# Designing a minibinder against a GYD domain-containing protein

The target is a GYD domain-containing protein from an Armatimonadota bacterium.

Target sequence: MPAFVLFTRLPAEAVSDPRGFRATAQRVSAALRQIPGVRWISSYAVLGPHDVVDVFEAPDSETATRVALTLRRLAGVSTETYPAVPWDDFLNLLDQVSEGS

Starting binder: DETLREMERLLRSGDYDRALRLFAEAGDGRQWEAAREIVREDRDNPAAQEFMFAAMAIAFGGFLREVHN

A model of the two together, with the target as the first chain:
């Protein structure tokens, strides 16, 4: 199944309204659970231009876009999403290329 | 304002303990963004890293726990 890496920048405006932002989190969580085919793999808090990195699987890029749009629309975050290949799958591809000659 | 300037001064002087207490007491989005920018310049410093993760937990911990639960 395709993998995706999602980078999220949290909204500075939410620092002053933690109750409202927590209530938003409940709506986001419920909405994300309704997206079929998404499997969350790992999550990291990071220090950089973004604040959170999530790795997940989804059947296609349209599904991965639904995840990002849900976050953007409901939580006011900014996001970047990159399609990714799990390392073991990438190594299997390399083995196949080596054998095909 | 006065709180934002004090936050910036503490962060630039490396007084992360006082900066974190000030952020916990009176932090807002301007102080969060200022902290992100100032600490980015010192990101290899473990004390700066600890400050930023603690500040993130204060500002966004409730949201992050709910979304990633």
């Amino acid at each position: 199944m395709p993998a995706f890496v999602l980078f999220t920048r949290l909204p500075a405006e939410a620092v002053s309204d933690p109750r409202g932002f927590r209530a938003t989190a409940q709506r986001v969580s419920a909405a994300l659970r309704q997206i079929p085919g998404v499997r969350w793999i790992s999550s990291y808090a990071v220090l950089g231009p973004h604040d959170v990195v999530d790795v997940f699987e989804a059947p296609d890029s349209e599904t991965a876009t639904r995840v990002a749009l849900t976050l953007r629309r409901l939580a006011g975050v900014s996001t970047e999403t990159y399609p990714a290949v799990p390392w073991d799958d990438f190594l299997n591809l390399l083995d196949q290329v080596s054998e095909g000659s | 304002d006065e709180t934002l300037r004090e936050m910036e001064r503490l962060l630039r002087s490396g007084d992360y303990d006082r900066a974190l207490r000030l952020f916990a007491e009176a932090g807002d989005g301007r102080q969060w963004e200022a902290a992100r920018e100032i600490v980015r310049e010192d990101r290899d410093n473990p004390a700066a890293q600890e400050f930023m993760f603690a500040a993130m937990a204060i500002a966004f911990g409730g949201f992050l726990r709910e979304v990633h639960n």

Every structure and outcome here is a computed prediction, plausible but untested by experiment.

## Around the target's Leu47 and Asp51

Q: Does the binder swap M52L make association with the target less stable?

A: Yes, predicted association becomes far less stable. The binder's Met52, on helix 4, rests against the target's Leu47, and with leucine the complex has no reliable modelled arrangement. The shorter side chain may lack the necessary reach.

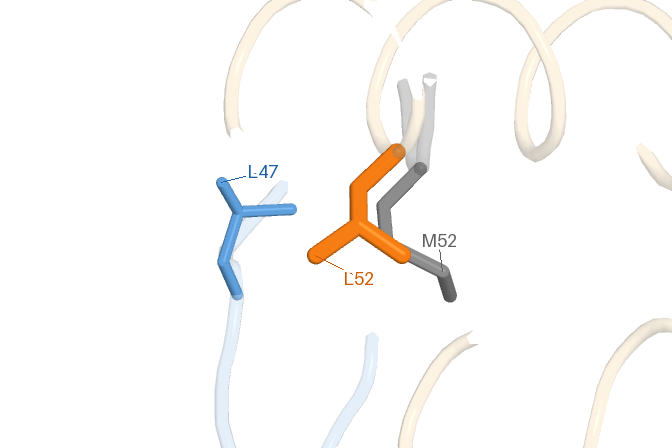
M52L beside the target's Leu47, with the old side chain gray, the new one orange and target residues blue. These views use one predicted model apiece and draw its polar contacts as dashes; the text follows the consensus of the predictions, so the two can differ.

Q: How does M56W compare with the incumbent, the best design so far?

A: It probably underperforms by a wide margin. The binder's Met56, a turn further along, lies against the target's Asp51. Tryptophan leaves the binder's placement uncertain, perhaps because its rigid rings cannot fit where a flexible chain does.

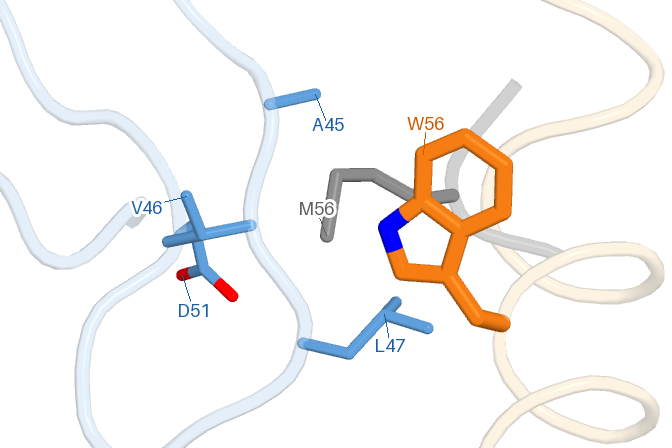
M56W with the target's Ala45, Val46, Leu47 and Asp51.

Q: Could you tell me whether R36W improves affinity?

A: No, predicted affinity drops sharply. Although close to the target's similarly charged Arg9, the binder's Arg36 on helix 3 forms a salt bridge with target Asp51 and a hydrogen bond to the backbone of Gly48. Tryptophan has no charge to offer, which may be why no dependable complex emerges.

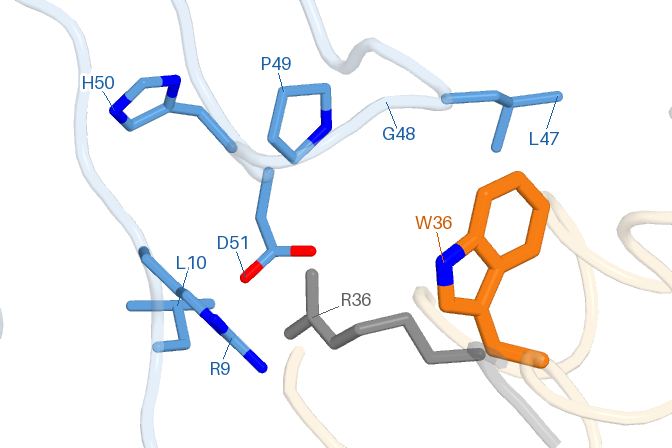
R36W with the target's Arg9, Gly48 and Asp51.

## The target's Arg9, Leu10 and Ala25

Q: Would you expect E33K, L64Q and V67F together to loosen the binder's hold?

A: Yes, the modelled hold loosens greatly, and the binder finds no convincing position. In the incumbent, Glu33 pairs with the target's Arg9, Leu64 touches its Leu10, and Val67 meets its Ala25 and Val28. Charge reversal, added polarity and extra bulk could each hurt, but this trial cannot separate them.

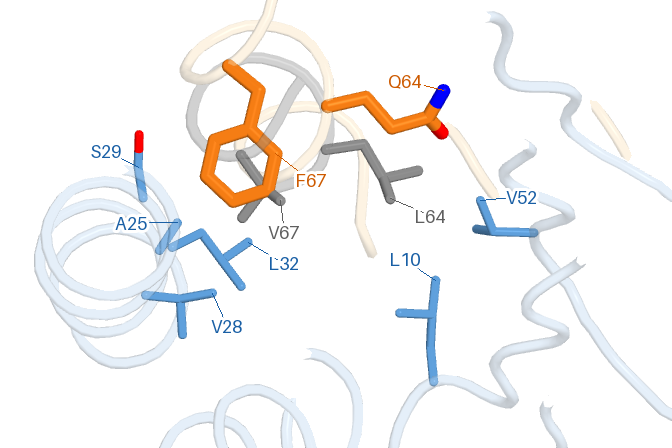
V67F and L64Q laid onto the earlier design's pose, near the target's Leu10, Ala25 and Val28.

Q: Does binding rise after L64R?

A: No, predicted binding falls. The binder's Leu64, on helix 4, sits against the target's Leu10, whereas arginine only grazes target Ala25 and Ser29. Binder Glu66 and Val67 also lose touch with Ala25. This spot seems to favor a nonpolar partner.

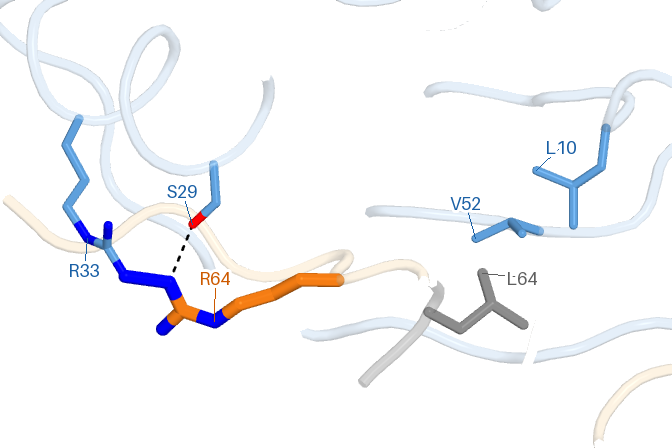
L64R with the target's Leu10, Ser29, Arg33 and Val52.

## The binder's loops and termini

Q: Does G27P make the association less stable?

A: No, it is predicted to become more stable, and G27P joins the incumbent. The binder's Gly27, in a loop, brushes the target's Val15, and proline brushes Ser16 as well. Binder Arg36 gains a hydrogen bond to the backbone of target Pro49. With so little new contact, stiffening of the loop is a plausible explanation.

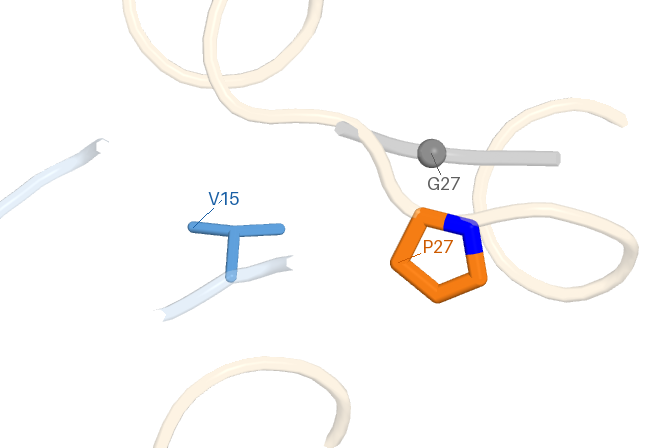
G27P beside the target's Val15.

Q: How does H68Y fare against the incumbent?

A: It probably outperforms it, and the swap is carried forward. His68, in the binder's tail, makes hydrogen bonds to the target's Ser43 and Asp54. Tyrosine instead lies against target Trp40, Val52 and Asp54. Covering these strand residues with a larger ring seems to outweigh the lost hydrogen bonds, including the one from binder Arg36 to target Pro49.

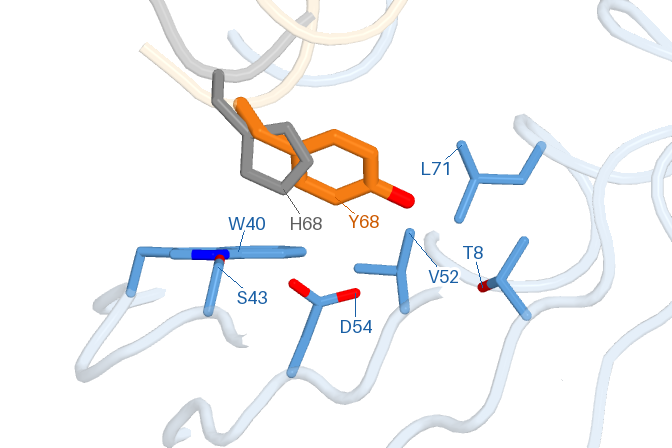
H68Y with the target's Trp40, Ser43, Val52 and Asp54.

Q: Can you say whether E2P improves affinity?

A: No, predicted affinity is steady, so the incumbent stays. At the start of the binder's helix 1, neither glutamate nor proline makes lasting contact with the target. A hydrogen bond appears between binder Tyr68 and target Asp54, without evident benefit.

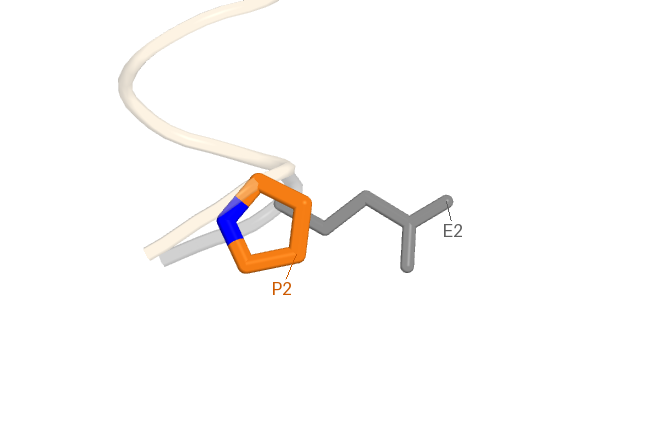
E2P, with no target residue close enough to draw.

## The target's Leu47 loop and Pro18

Q: Would you expect M52Y to loosen the hold?

A: No, the predicted hold is about the same, and the swap is not adopted here. Tyrosine keeps methionine's contact with the target's Leu47, adds Val46, and forms hydrogen bonds to the Val46 backbone and Asp51. Binder Val39 and Arg40 gain contact with Leu47 while binder Gln49 and Phe53 lose it, so the changes may cancel. Unlike leucine, tyrosine appears long enough for this position.

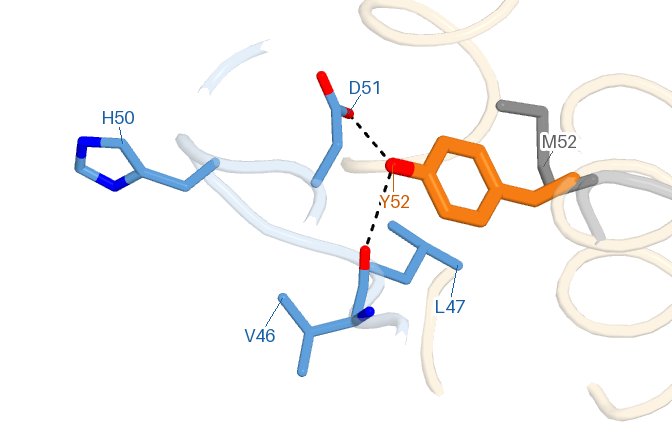
M52Y with the target's Val46, Leu47, His50 and Asp51.

Q: Does binding rise after D15Q, P27L and M52Y together?

A: Yes, predicted binding rises, and all three enter the incumbent. Binder position 15, in a loop, stays off the interface. Leu27 settles against the target's Pro18, where proline only skimmed Val15 and Ser16. Tyr52 repeats its hydrogen bonds, and this time binder Phe53 keeps its contact with target Leu47. M52Y alone was neutral, so the gain presumably needs at least one other swap, though none can be singled out.

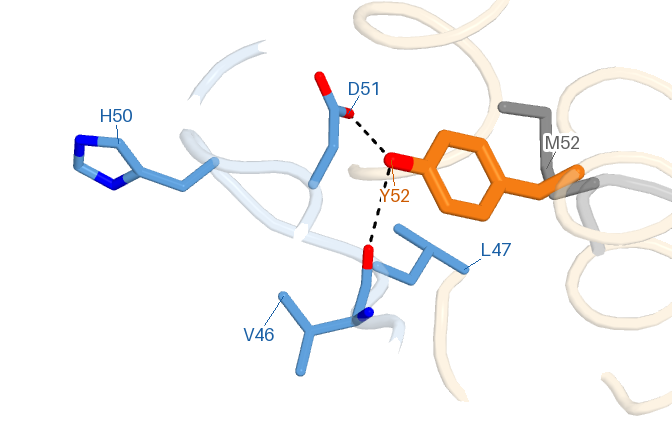
M52Y, one of this trial's swaps, with the target's Val46, Leu47 and Asp51.

## Along helix 4 and the tail

Q: Does F63V make the association less stable?

A: Yes, modelled association becomes less stable. The binder's Phe63 spans the target's Phe21, Ala25, Val28 and Ala75, while valine reaches only Phe21. Neighboring contacts shift too, with binder Phe60 losing target Phe21. The smaller side chain probably leaves this nonpolar patch underfilled.

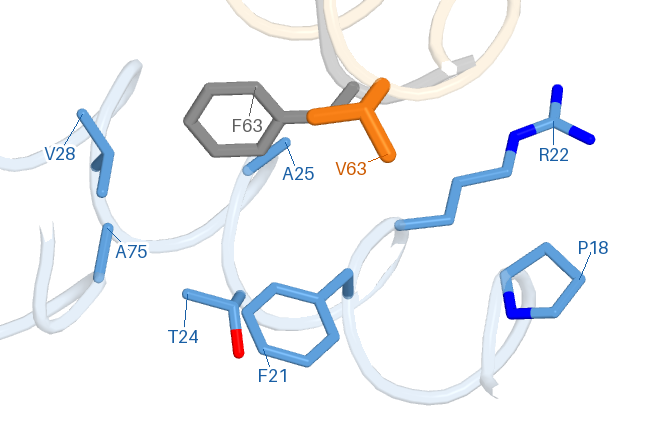
F63V with the target's Phe21, Ala25, Val28 and Ala75.

Q: How does A57D measure up to the incumbent?

A: It probably matches it, and is set aside. Although on the binder's helix 4, position 57 has no consistent target contact with either side chain, which may explain why a charge is tolerated. Binder Tyr52 loses its contacts with target Val46 at no apparent cost.

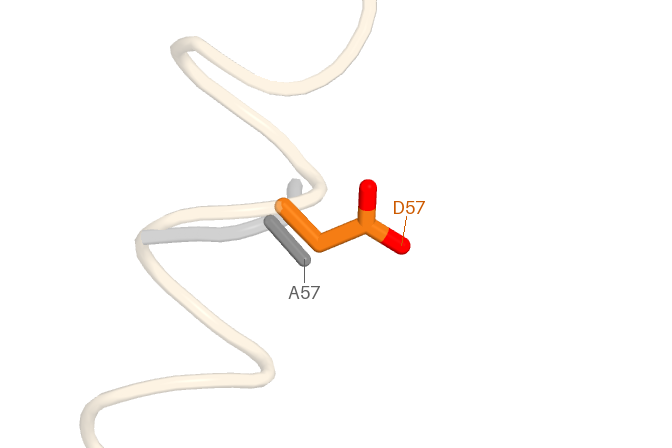
A57D, with no target residue near enough to show.

Q: Could you tell me whether Y68Q improves affinity?

A: No, predicted affinity drops. The binder's Tyr68 covers the target's Trp40, Val52 and Asp54, here with a hydrogen bond to Asp54. Glutamine merely grazes target Ser43. Alongside the histidine result, this suggests that a broad ring matters more than polarity alone.

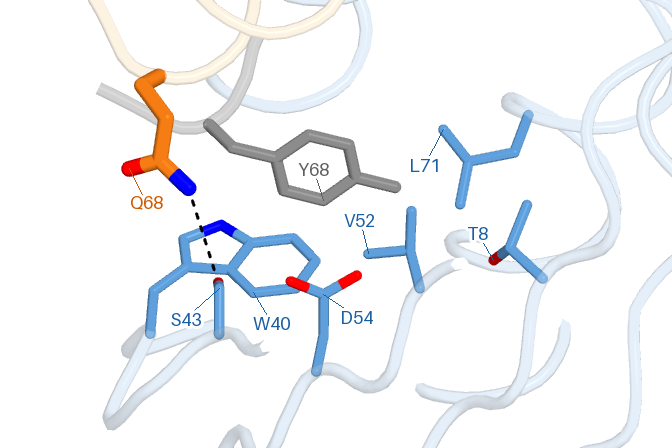
Y68Q with the target's Trp40, Ser43, Val52 and Asp54.

## Contacts with the target's Leu47, Leu10 and Asp51

Q: Would you expect V39A to loosen the hold?

A: No, the modelled hold is essentially unchanged, and the incumbent keeps valine. Both side chains reach the target's Leu47 from the binder's helix 3, although binder Arg40 loses that contact. A methyl group seems sufficient here.

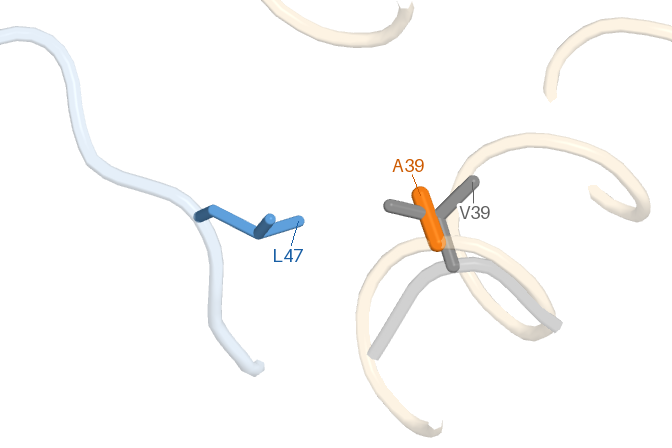
V39A beside the target's Leu47.

Q: Does binding rise after L64V?

A: No, predicted binding falls. The binder's Leu64 sits firmly on the target's Leu10, which valine scarcely reaches, and binder Tyr68 loses its hydrogen bond to target Asp54. Since arginine also fared worse, the position appears to need both leucine's length and its nonpolar character.

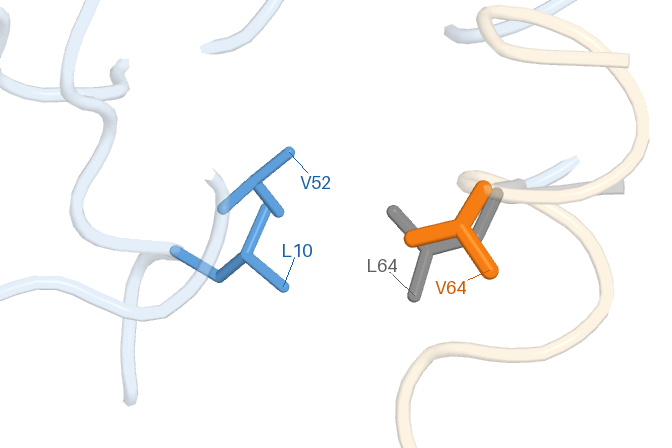
L64V with the target's Leu10 and Val52.

Q: Does R43A make the association less stable?

A: No, predicted stability is about the same, and the incumbent stands. The binder's Arg43 leans on the target's Leu47 from a loop, and alanine keeps only faint contact. Several other binder residues surround Leu47, which may make this one dispensable.

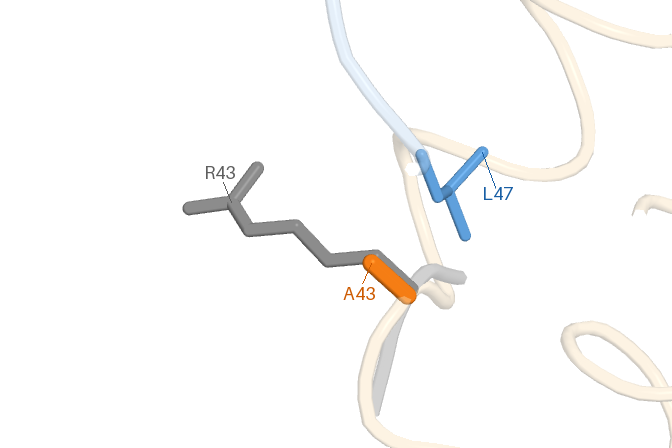
R43A beside the target's Leu47.

Q: How does M56R compare with the incumbent?

A: It probably matches it, so methionine stays. Arginine preserves the contact with the target's Asp51, adds a hydrogen bond to its backbone and touches target Ala45, while binder Val39 loses target Leu47. Methionine and arginine are both long and flexible, which may be why they fit where tryptophan does not.

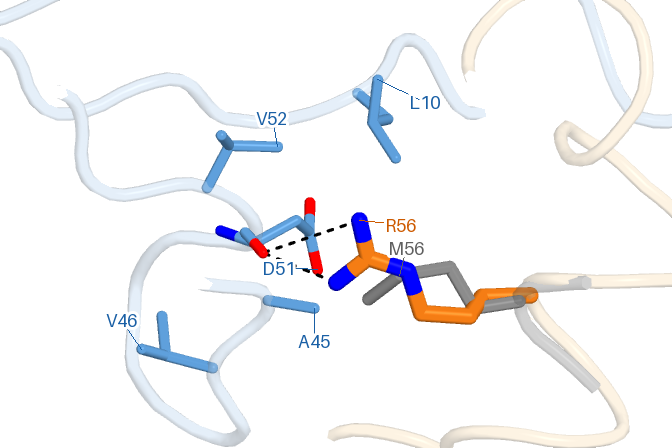
M56R with the target's Ala45, Val46 and Asp51.

## Across helices 3 and 4

Q: Can you say whether R36K, F53A and G62M together improve affinity?

A: No, predicted affinity drops steeply. The binder's Lys36 keeps the salt bridge to the target's Asp51 but loses arginine's hydrogen bonds to the Gly48 and Pro49 backbone. Ala53 gives up phenylalanine's contacts with target Ala45, Val46 and Leu47. Met62 reaches target Arg19 and Arg22, where glycine only brushed Arg22. The losses plausibly outweigh that gain, but no single swap can be blamed.

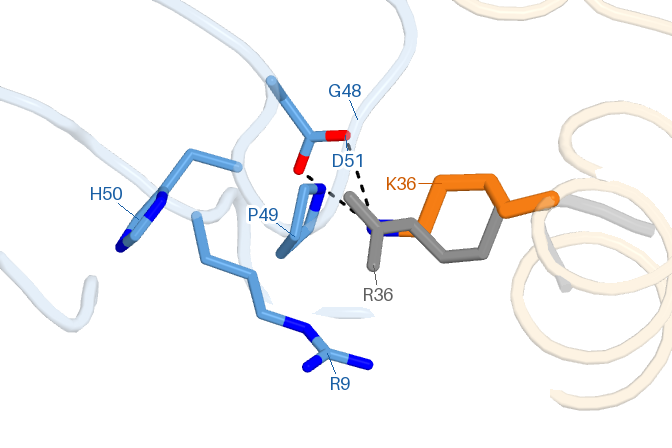
R36K with the target's Arg9, Gly48, Pro49 and Asp51.

Q: Would you expect E33F, I58V and F60L together to loosen the hold?

A: Yes, the predicted hold loosens greatly, leaving no trustworthy arrangement. In the incumbent, Glu33 forms a salt bridge with the target's Arg9, Ile58 skims its Pro18, and Phe60 nestles among its Leu10, Pro11, Val15 and Phe21. Losing the charge or the ring could explain the result, but their effects are not separated.

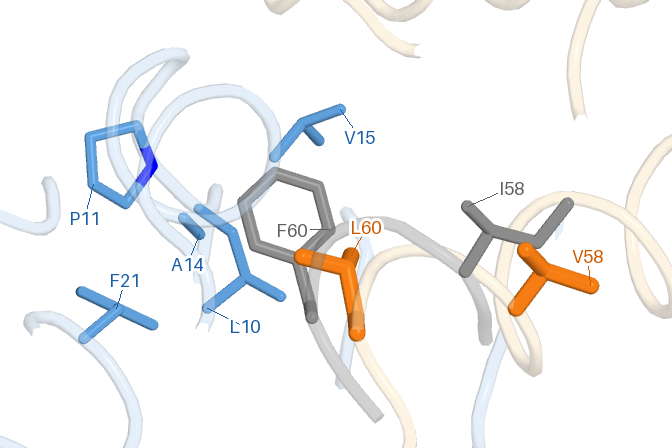
F60L and I58V with the target's Leu10, Pro11, Val15 and Phe21.

## What this target wants from a binder

The best design carries D15Q, P27L, M52Y and H68Y. It is predicted to bind far better than the starting binder, with a confidently modelled interface.

Final binder: DETLREMERLLRSGQYDRALRLFAEALDGRQWEAAREIVREDRDNPAAQEFYFAAMAIAFGGFLREVYN

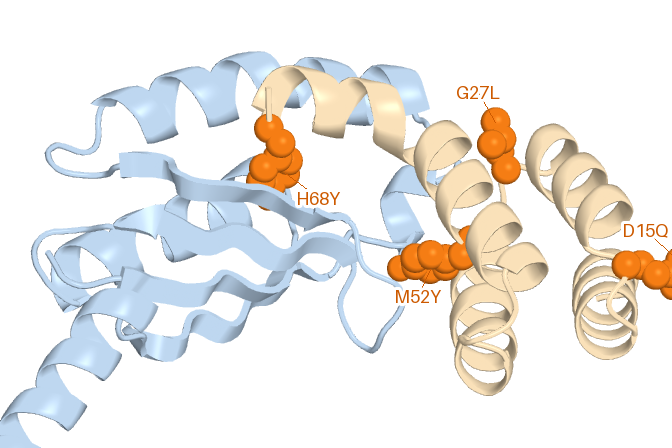
The whole final complex, with the target pale blue, the binder pale orange and side chains that differ from the start as orange spheres.

The predictions favor a nonpolar face on the binder's helix 4, with Phe63 filling the patch around the target's Phe21 and Val28, and Leu64 reaching its Leu10. Binder Phe53 and Phe60 also make broad contacts, though neither was changed alone. In the tail, tyrosine is preferred at 68, over the target's Trp40, Val52 and Asp54.

Near the target's Asp51, the predictions favor keeping binder Arg36 for its salt bridge and backbone hydrogen bonds, methionine or tyrosine at 52, and a flexible methionine or arginine at 56. Binder Glu33 complements target Arg9, though the evidence comes only from combined swaps. At binder position 27, proline improves on glycine, and leucine belongs to the best combination.

Binder positions 2, 39, 43 and 57 tolerate the swaps tried. The changes to avoid, on these predictions, are tryptophan at 36 or 56, leucine at 52, valine at 63 or 64, arginine at 64 and glutamine at 68.